# Mutating an antibody Fv against a bacterial toxin

The surface this antibody covers on its target, a toxin from Alphaproteobacteria, is a mixed one. Loops rich in aspartate and glutamate lie beside strands bearing nonpolar side chains, and helical segments add charges of both signs.

Target sequence: MPRFQLSREAQSDLDAIADYTLERWGKEQARIYIDALHGRLTELAHQPLLGRKRDEVAEGLLCFPFESHVVFYALADFGIAVVRVLHKRQDPFRHID

Starting design: VH: EVQLVESGGGLVQPGGSLKLSCAASGFTFSDYSMNWVRQAPGKGLEWVARIFRKSAKYDTYYADSVKDRFTISRDDSKNTAYLQMNNLKTEDTAVYYCARSLGNVFPGFEYWGQGTLVTVSS VL: QTVVTQEPSLTVSPGGTVTLTCGSSTGAVTDRNYPNWVQQKPGQAPRGLIGSNNIRFSGTPARFSGSLLGGKAALTLSGVQPEDEAEYYCLLFYNNYFVFGGGTKLTVL

Predicted complex (target, then binder):
Amino acid sequence: MPRFQLSREAQSDLDAIADYTLERWGKEQARIYIDALHGRLTELAHQPLLGRKRDEVAEGLLCFPFESHVVFYALADFGIAVVRVLHKRQDPFRHID
Amino acid sequence: EVQLVESGGGLVQPGGSLKLSCAASGFTFSDYSMNWVRQAPGKGLEWVARIFRKSAKYDTYYADSVKDRFTISRDDSKNTAYLQMNNLKTEDTAVYYCARSLGNVFPGFEYWGQGTLVTVSS
Amino acid sequence: QTVVTQEPSLTVSPGGTVTLTCGSSTGAVTDRNYPNWVQQKPGQAPRGLIGSNNIRFSGTPARFSGSLLGGKAALTLSGVQPEDEAEYYCLLFYNNYFVFGGGTKLTVL
């Protein structure tokens, strides 16, 4: 079964998103958002070429938008490896390579 | 099943040339970066060269020790990567491996071929 | 000249835990060096175990884990098996080139 793995930094990104969402919108909305994000990552692992190639940022990098964030990931034999999950306003050149 | 098979190794005199091939199967070759890594007898691993996939414009990078003498290339229609080695030196004697990088999870060297031996000797 | 340094050899008992380290002459190892760990058994081709610090490749046993520890990349084997006896190389990325460490010979006895 295709699956995703999170880099250390991607896990930290998800933790920060969960904390922010919890603080601003409460537990139920945080759960809904994080569950939807995990579901999207799983779907992306099954269809990894849905993302846009971003080799200019880092060789092998792809991105896919999710709400106010962008998932940065790479192909892997198990599915996808998630490199970062950044807010749309963050510059990937400053946070990935 | 992912497979990488190197060929083209052999005995060559200093100053000579060889062209190595790496035949790939079991994956969509055009979506991956390819690397050459060598191992001199009884020594450790040394990265030699990398070629990016098509979407990264087939950019190439080389170790300083081989720059301007070696040329990495690929033919996606044949699922094959190549290493053209010119002006060979005795210190180029090694087993040469090709490796598909998990460069989609950059950088990563997940699958390796069996290697092909290049001996540079007068 | 960039040098990547590993312990030349380590010994561990079966079932034990061992940590291999990978240091860089340029400073602390970070996620931006995308540490890789490669296993090579005698007379065999190398095999990738871990990439991008903590990502296990398909077929890598769960007893292998990658991390950053004290400014170095680290490979931890928990519950070591006799078949883990091998040489382990780390590989670090530096602005579009790669440097292998010298390798650690792991002996299981």

Every structure here, and every gain, loss or lack of change, is a computational estimate rather than a measurement. Antibody residues are marked VH or VL and numbered sequentially along each chain, not by an antibody scheme; unmarked residues belong to the toxin. Each step makes one mutation in the best design so far and is judged against it.

## Step 1: VH D31L

VH Asp31, in CDR-H1, only grazes the toxin's Leu49, Lys53 and Leu75. Changing it to leucine is predicted to be very harmful, so the aspartate stays.

The variant cannot be placed reliably on the toxin, leaving no new contacts to inspect. One possible cost is the loss of a negative charge near Lys53.

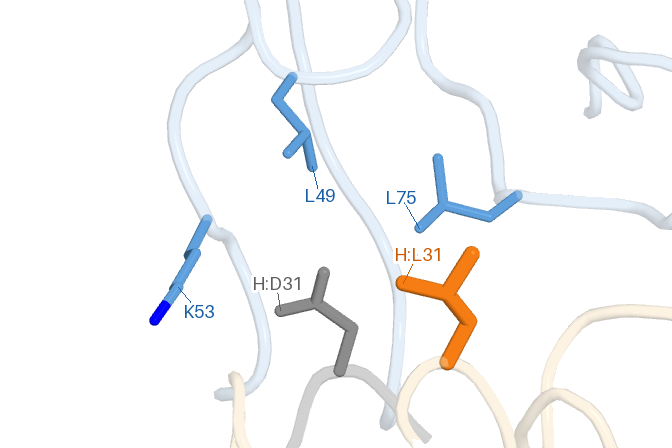
VH D31L beside toxin Leu49, Lys53 and Leu75, with the old side chain in gray, the new one in orange and toxin residues in blue. Each close-up shows one of several predicted models, with close polar atoms joined by dashes; some don't hold up in repeat predictions, and the text doesn't count them.

## Step 2: VH S33R

Arginine replaces VH Ser33, a CDR-H1 residue that hydrogen bonds to Glu59 in a toxin loop. The predicted effect is severely harmful, and serine is retained.

No trustworthy complex emerges. Although arginine complements glutamate in charge, it may be too long for a position where little serine already reaches its partner.

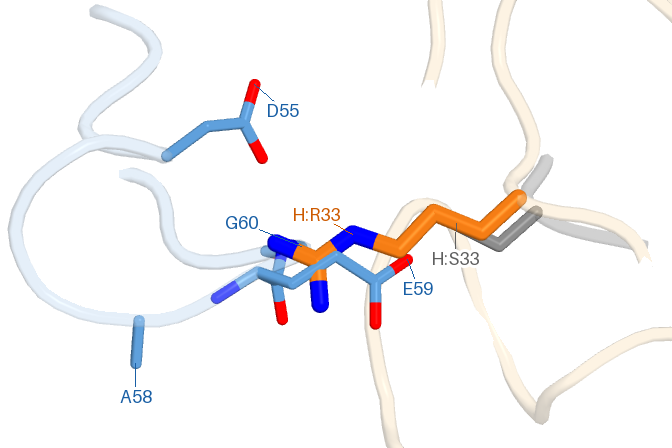
VH S33R, overlaid on the earlier complex, with toxin Asp55, Ala58, Glu59 and Gly60.

## Step 3: VL N53T

VL Asn53 in CDR-L2, which brushes the helical residue Arg8, becomes threonine. This is predicted to be helpful, and the variant becomes the best design so far.

Threonine touches Arg8 just as lightly, so the contacts do not explain the gain. Its branched side chain might favor a suitable loop shape.

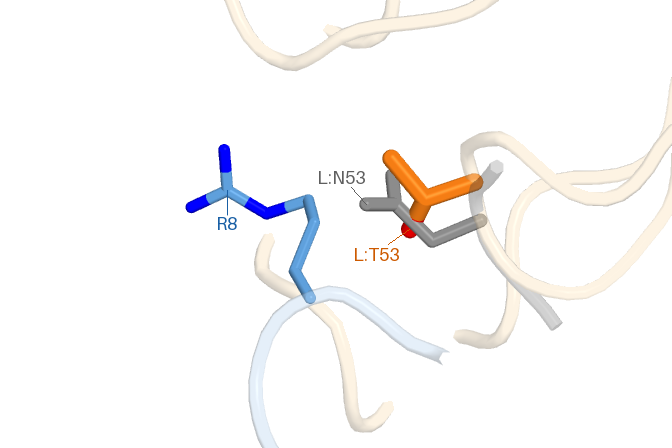
VL N53T next to toxin Arg8.

## Step 4: VH R100L

In CDR-H3, VH Arg100 lies just within reach of the loop residue Asp77. Leucine here is predicted to be harmful and is not kept.

How this variant sits on the toxin is uncertain. The arginine's charge may matter even without close contact, since the acidic VH Glu110 also lies near Asp77.

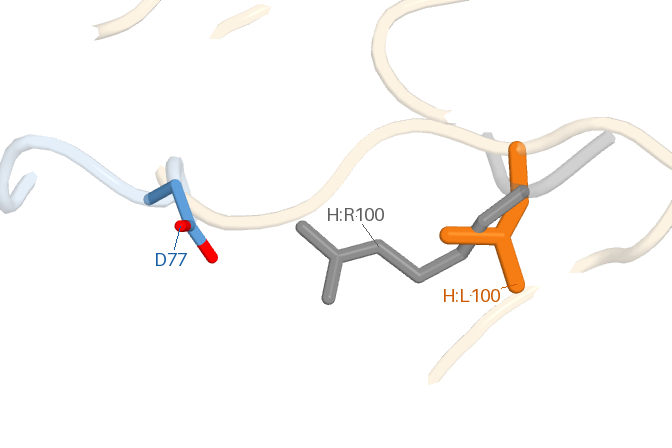
VH R100L, superimposed on the earlier complex, near toxin Asp77.

## Step 5: VL I55N

VL Ile55, in CDR-L2, rests against Gln5 and Phe78. With asparagine in its place, the prediction is strongly harmful, and isoleucine remains.

The modelled complex is too uncertain to read. Asparagine is similar in size but polar, and probably makes a poor partner for the ring of Phe78.

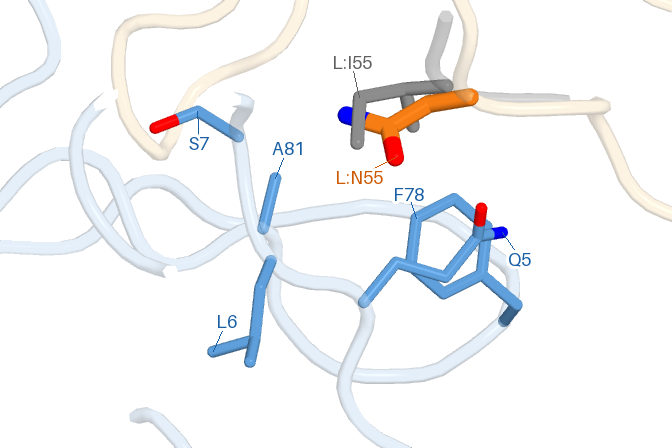
VL I55N, laid over the earlier complex, with toxin Gln5, Leu6, Ser7, Phe78 and Ala81.

## Step 6: VH N104H

This step puts histidine at VH Asn104, a CDR-H3 residue that lies against Glu59 and hydrogen bonds to it through its own backbone. The mutation is predicted to be harmless but no improvement, so it is set aside.

Histidine preserves those bonds, touches Ala58 and hydrogen bonds to Asp97, while VH Arg53 loses contact with Lys53. The backbone may be doing the essential work, which would explain the tolerance.

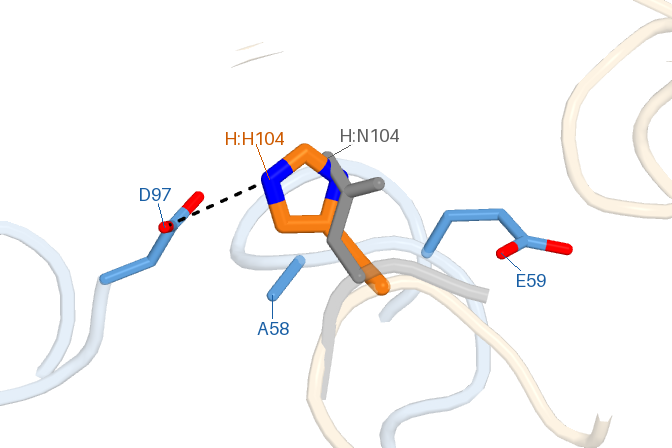
VH N104H with toxin Ala58, Glu59 and Asp97.

## Step 7: VH F52R

VH Phe52 in CDR-H2 presses against Glu59. Exchanging it for arginine is predicted to be helpful, and the mutation is carried forward with VL N53T.

Arginine keeps the contact and adds a salt bridge to Glu59. Neighboring VH Arg53 now pairs with Glu59 too, giving up contacts with Lys53 and Gly60. Elsewhere, VL Asn54 gains a hydrogen bond to the Leu6 backbone, and VH Asp31 loses a salt bridge to Lys53. The likely benefit is positive charge around a carboxylate that previously lay beside an uncharged ring.

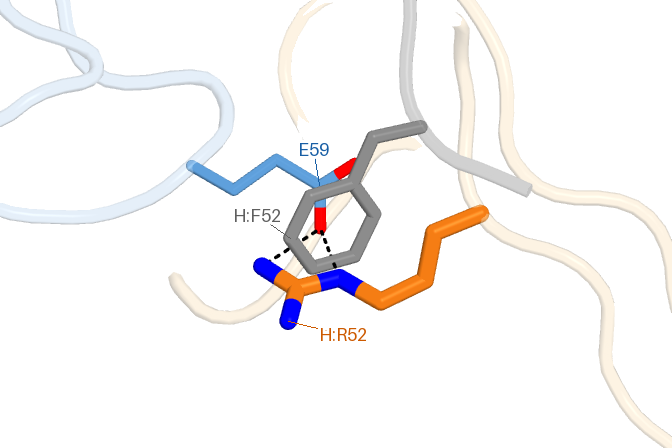
VH F52R beside toxin Glu59.

## Step 8: VL R56F

Phenylalanine replaces VL Arg56 of CDR-L2, whose backbone hydrogen bonds to the strand residue Gln5. The change is predicted to be harmful and is dropped.

The backbone bond survives, and VH Phe106 even gains contacts with Ala76, Phe78 and Ala81. Nothing in these contacts accounts for the setback.

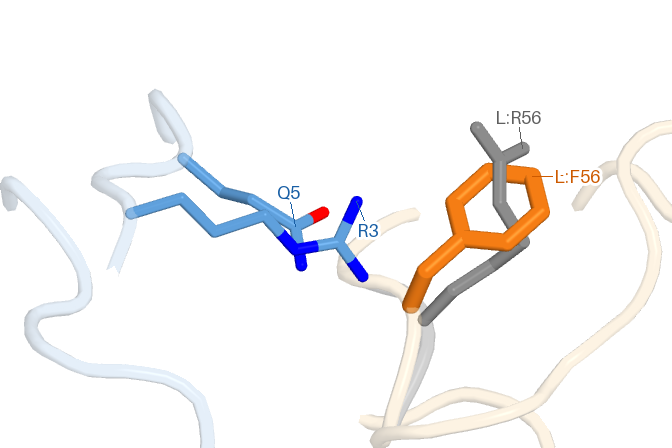
VL R56F with toxin Arg3 and Gln5.

## Step 9: VL S58G

VL Ser58, also in CDR-L2, skims Asp77 and Phe78. Trimming it to glycine has a neutral predicted effect, and the design keeps serine.

Glycine makes no lasting contact with the toxin, suggesting that this side chain contributes little at this stage.

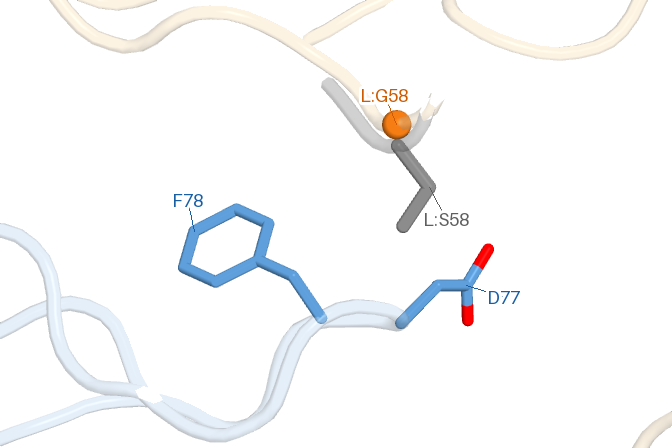
VL S58G near toxin Asp77 and Phe78.

## Step 10: VL I55K

VL Ile55, still lying against Gln5 and Phe78, is now changed to lysine. This is predicted to be very harmful and is discarded.

No dependable arrangement with the toxin is found. Lysine has a hydrocarbon stem, but it is flexible and ends in a charge; like asparagine, it probably cannot reproduce isoleucine's compact nonpolar surface.

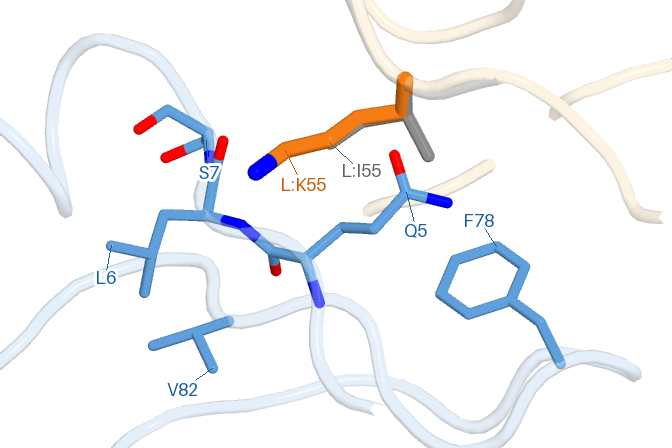
VL I55K, overlaid on the earlier complex, with toxin Gln5, Leu6, Ser7, Phe78 and Val82.

## Step 11: VL I55V

Valine shortens VL Ile55 by one carbon where it meets Gln5 and Phe78. The prediction is again strongly harmful, so isoleucine stays.

Valine still touches both residues. Elsewhere, VH Arg53 loses its salt bridge to Glu59, while VH Asp31 pairs with Lys53, VH Val105 reaches Val83 and VH Phe106 reaches Ala81. These mixed shifts do not clearly explain so large a loss. Together, the three replacements suggest that this position needs isoleucine's particular shape as well as its nonpolar character.

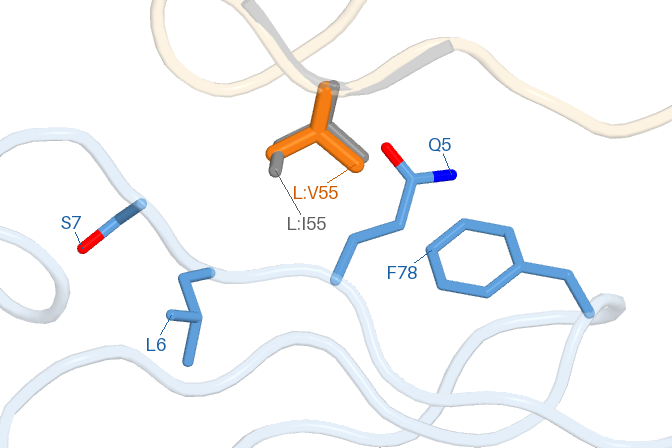
VL I55V with toxin Gln5, Leu6, Ser7 and Phe78.

## Step 12: VL R32H

VL Arg32, in CDR-L1, forms a salt bridge with Glu9 but also lies near the positive Arg84. Histidine is predicted to be harmless here, though it offers no advantage and is not adopted.

It hydrogen bonds to Glu9 and rests on Asp97; meanwhile VH Phe106 gains contact with Ala81, and VH Val105 loses contact with Gly60. Giving up the salt bridge may be balanced by relief from repulsion.

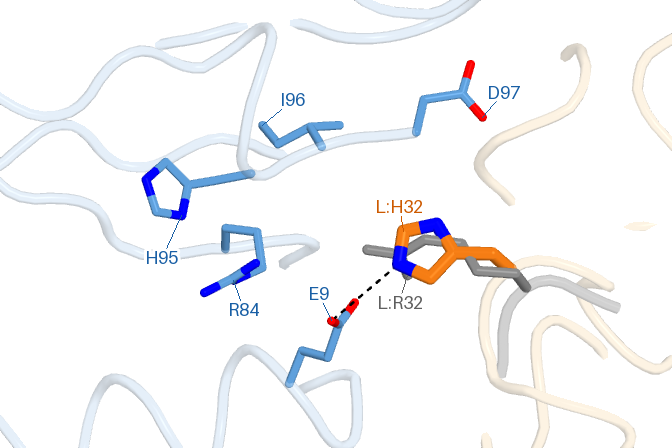
VL R32H among toxin Glu9, Arg84, His95, Ile96 and Asp97.

## Step 13: VH A56K

Lysine takes the place of VH Ala56, a CDR-H2 residue in contact with Glu59. Predicted binding is essentially unchanged, and alanine is retained.

Lysine keeps that contact and adds a hydrogen bond to the Asp55 backbone. The cost of ordering a long, flexible side chain could cancel what the bond provides.

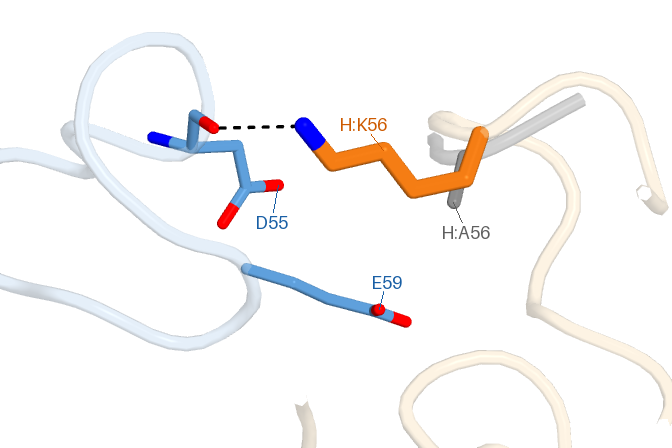
VH A56K beside toxin Asp55 and Glu59.

## Step 14: VL R32F

VL Arg32, paired with Glu9 and close to Arg84, becomes phenylalanine. The mutation is predicted to be highly harmful and is left behind.

The variant has no reliably modelled interface. Phenylalanine removes the repulsion from Arg84 but cannot hydrogen bond to Glu9. Since histidine is tolerated, a polar link to Glu9 seems to matter more than a full positive charge.

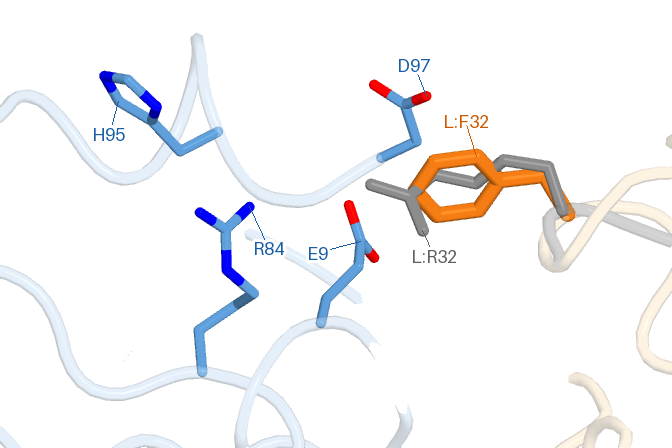
VL R32F, superimposed on the earlier complex, with toxin Glu9, Arg84, His95 and Asp97.

## Step 15: VH V105P

VH Val105 in CDR-H3 nestles against Ala58, Gly60 and Leu61. Proline at this position is predicted to be harmful, so valine remains.

Proline touches Ala58, Leu61 and Val83 but not Gly60. VH Ser55 gains contact with Asp55, and VH Phe106 with Ala74 and Ala81. The penalty may come from the backbone, which proline constrains and deprives of an amide hydrogen close to the Glu59 loop.

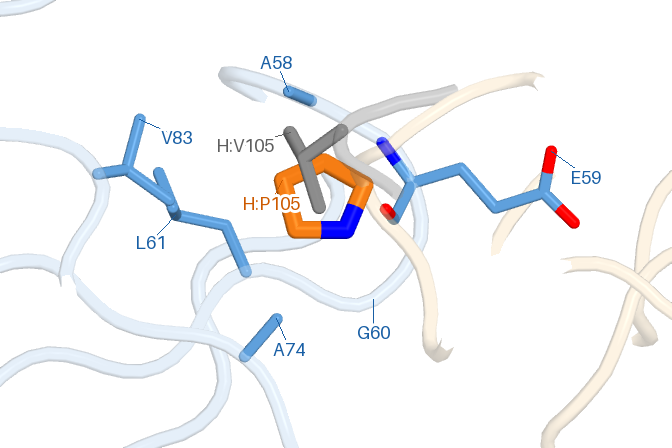
VH V105P with toxin Ala58, Glu59, Gly60, Leu61, Ala74 and Val83.

## Step 16: VH A56V

VH Ala56, which touches Glu59, is enlarged to valine. The predicted result is harmless, with no gain to justify keeping it.

Valine also touches Glu59, and VH Ser55 settles against Asp55. With alanine, lysine and valine faring alike, this position appears to have room to spare.

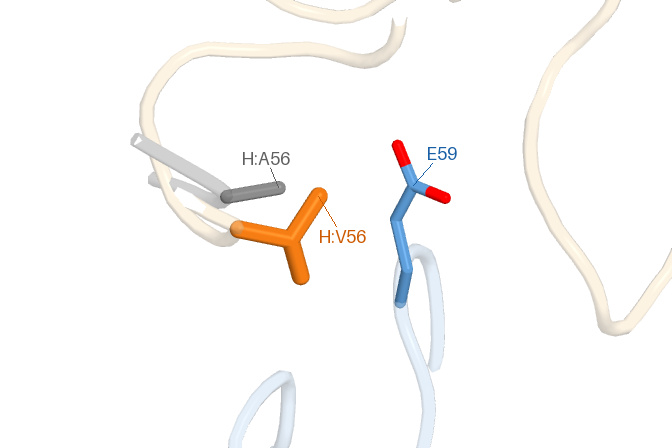
VH A56V next to toxin Glu59.

## Step 17: VH S33D

Aspartate replaces VH Ser33, a hydrogen bond partner of Glu59. This is predicted to be harmful, and serine stays.

Aspartate holds no stable contact with the toxin, and the bond between the backbones of VH Asn104 and Glu59 disappears. VL Arg32 also no longer lies close to Arg84. Repulsion from Glu59 is a plausible cause of the loss, but arginine's result suggests that charge is only part of it: a small, neutral hydroxyl seems to suit the site.

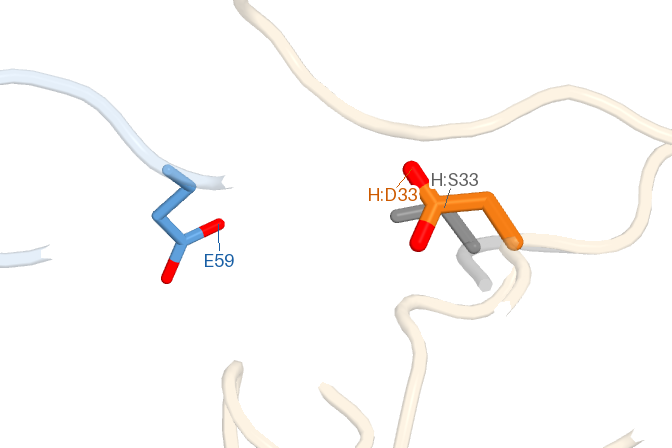
VH S33D beside toxin Glu59.

## Step 18: VH F106M

VH Phe106, in CDR-H3, makes only glancing contact with Ala74, Leu75 and Ala76. Methionine is predicted to be helpful and is kept.

It packs against the strand residue Ala74. Nearby, VH Asn104 and VH Val105 each gain a backbone hydrogen bond to Glu59, and VH Val105 meets Val83. Flexible methionine may fit where a rigid ring does not, letting the loop sit more snugly.

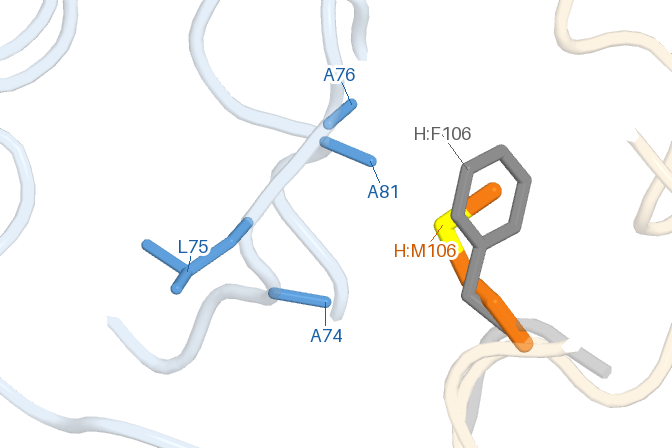
VH F106M with toxin Ala74, Leu75, Ala76 and Ala81.

## The design with VL N53T, VH F52R and VH F106M

The best design overall carries these three mutations: VH: EVQLVESGGGLVQPGGSLKLSCAASGFTFSDYSMNWVRQAPGKGLEWVARIRRKSAKYDTYYADSVKDRFTISRDDSKNTAYLQMNNLKTEDTAVYYCARSLGNVMPGFEYWGQGTLVTVSS VL: QTVVTQEPSLTVSPGGTVTLTCGSSTGAVTDRNYPNWVQQKPGQAPRGLIGSTNIRFSGTPARFSGSLLGGKAALTLSGVQPEDEAEYYCLLFYNNYFVFGGGTKLTVL

Its predicted binding is far better than that of the starting design, although its interface is modelled with only moderate confidence.

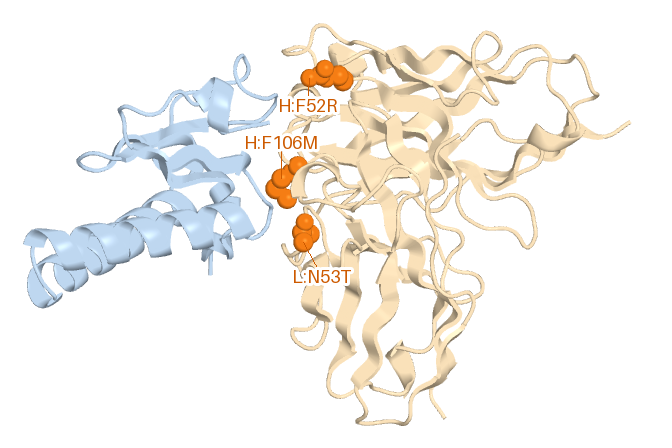
The whole complex, with the toxin in pale blue, the antibody in pale orange and the side chains of VL N53T, VH F52R and VH F106M as orange spheres.

## What this toxin wants from a binder

The predictions favor a binder organized around the toxin's Glu59. Arginines at VH 52 and VH 53 form salt bridges to it, the latter also reaching Asp55, while small VH Ser33 and the backbones of VH Asn104 and VH Val105 supply hydrogen bonds. Against the strand surface around Ala74 and Val83, they favor nonpolar side chains: valine at VH 105 and methionine at VH 106.

On the light chain, the predictions favor isoleucine at VL 55 against Gln5 and Phe78, threonine at VL 53 beside Arg8, and a hydrogen bond donor such as arginine or histidine at VL 32 facing Glu9. VH 56, VH 104 and VL 58 accept the replacements tried, without predicted benefit.

They disfavor arginine or aspartate at VH 33, proline at VH 105 and every replacement tried at VL 55, even valine. They also disfavor the nonpolar replacements tried for VH Asp31, VH Arg100, VL Arg32 and VL Arg56, so a charged residue can be worth keeping even when its side chain makes little contact with the toxin.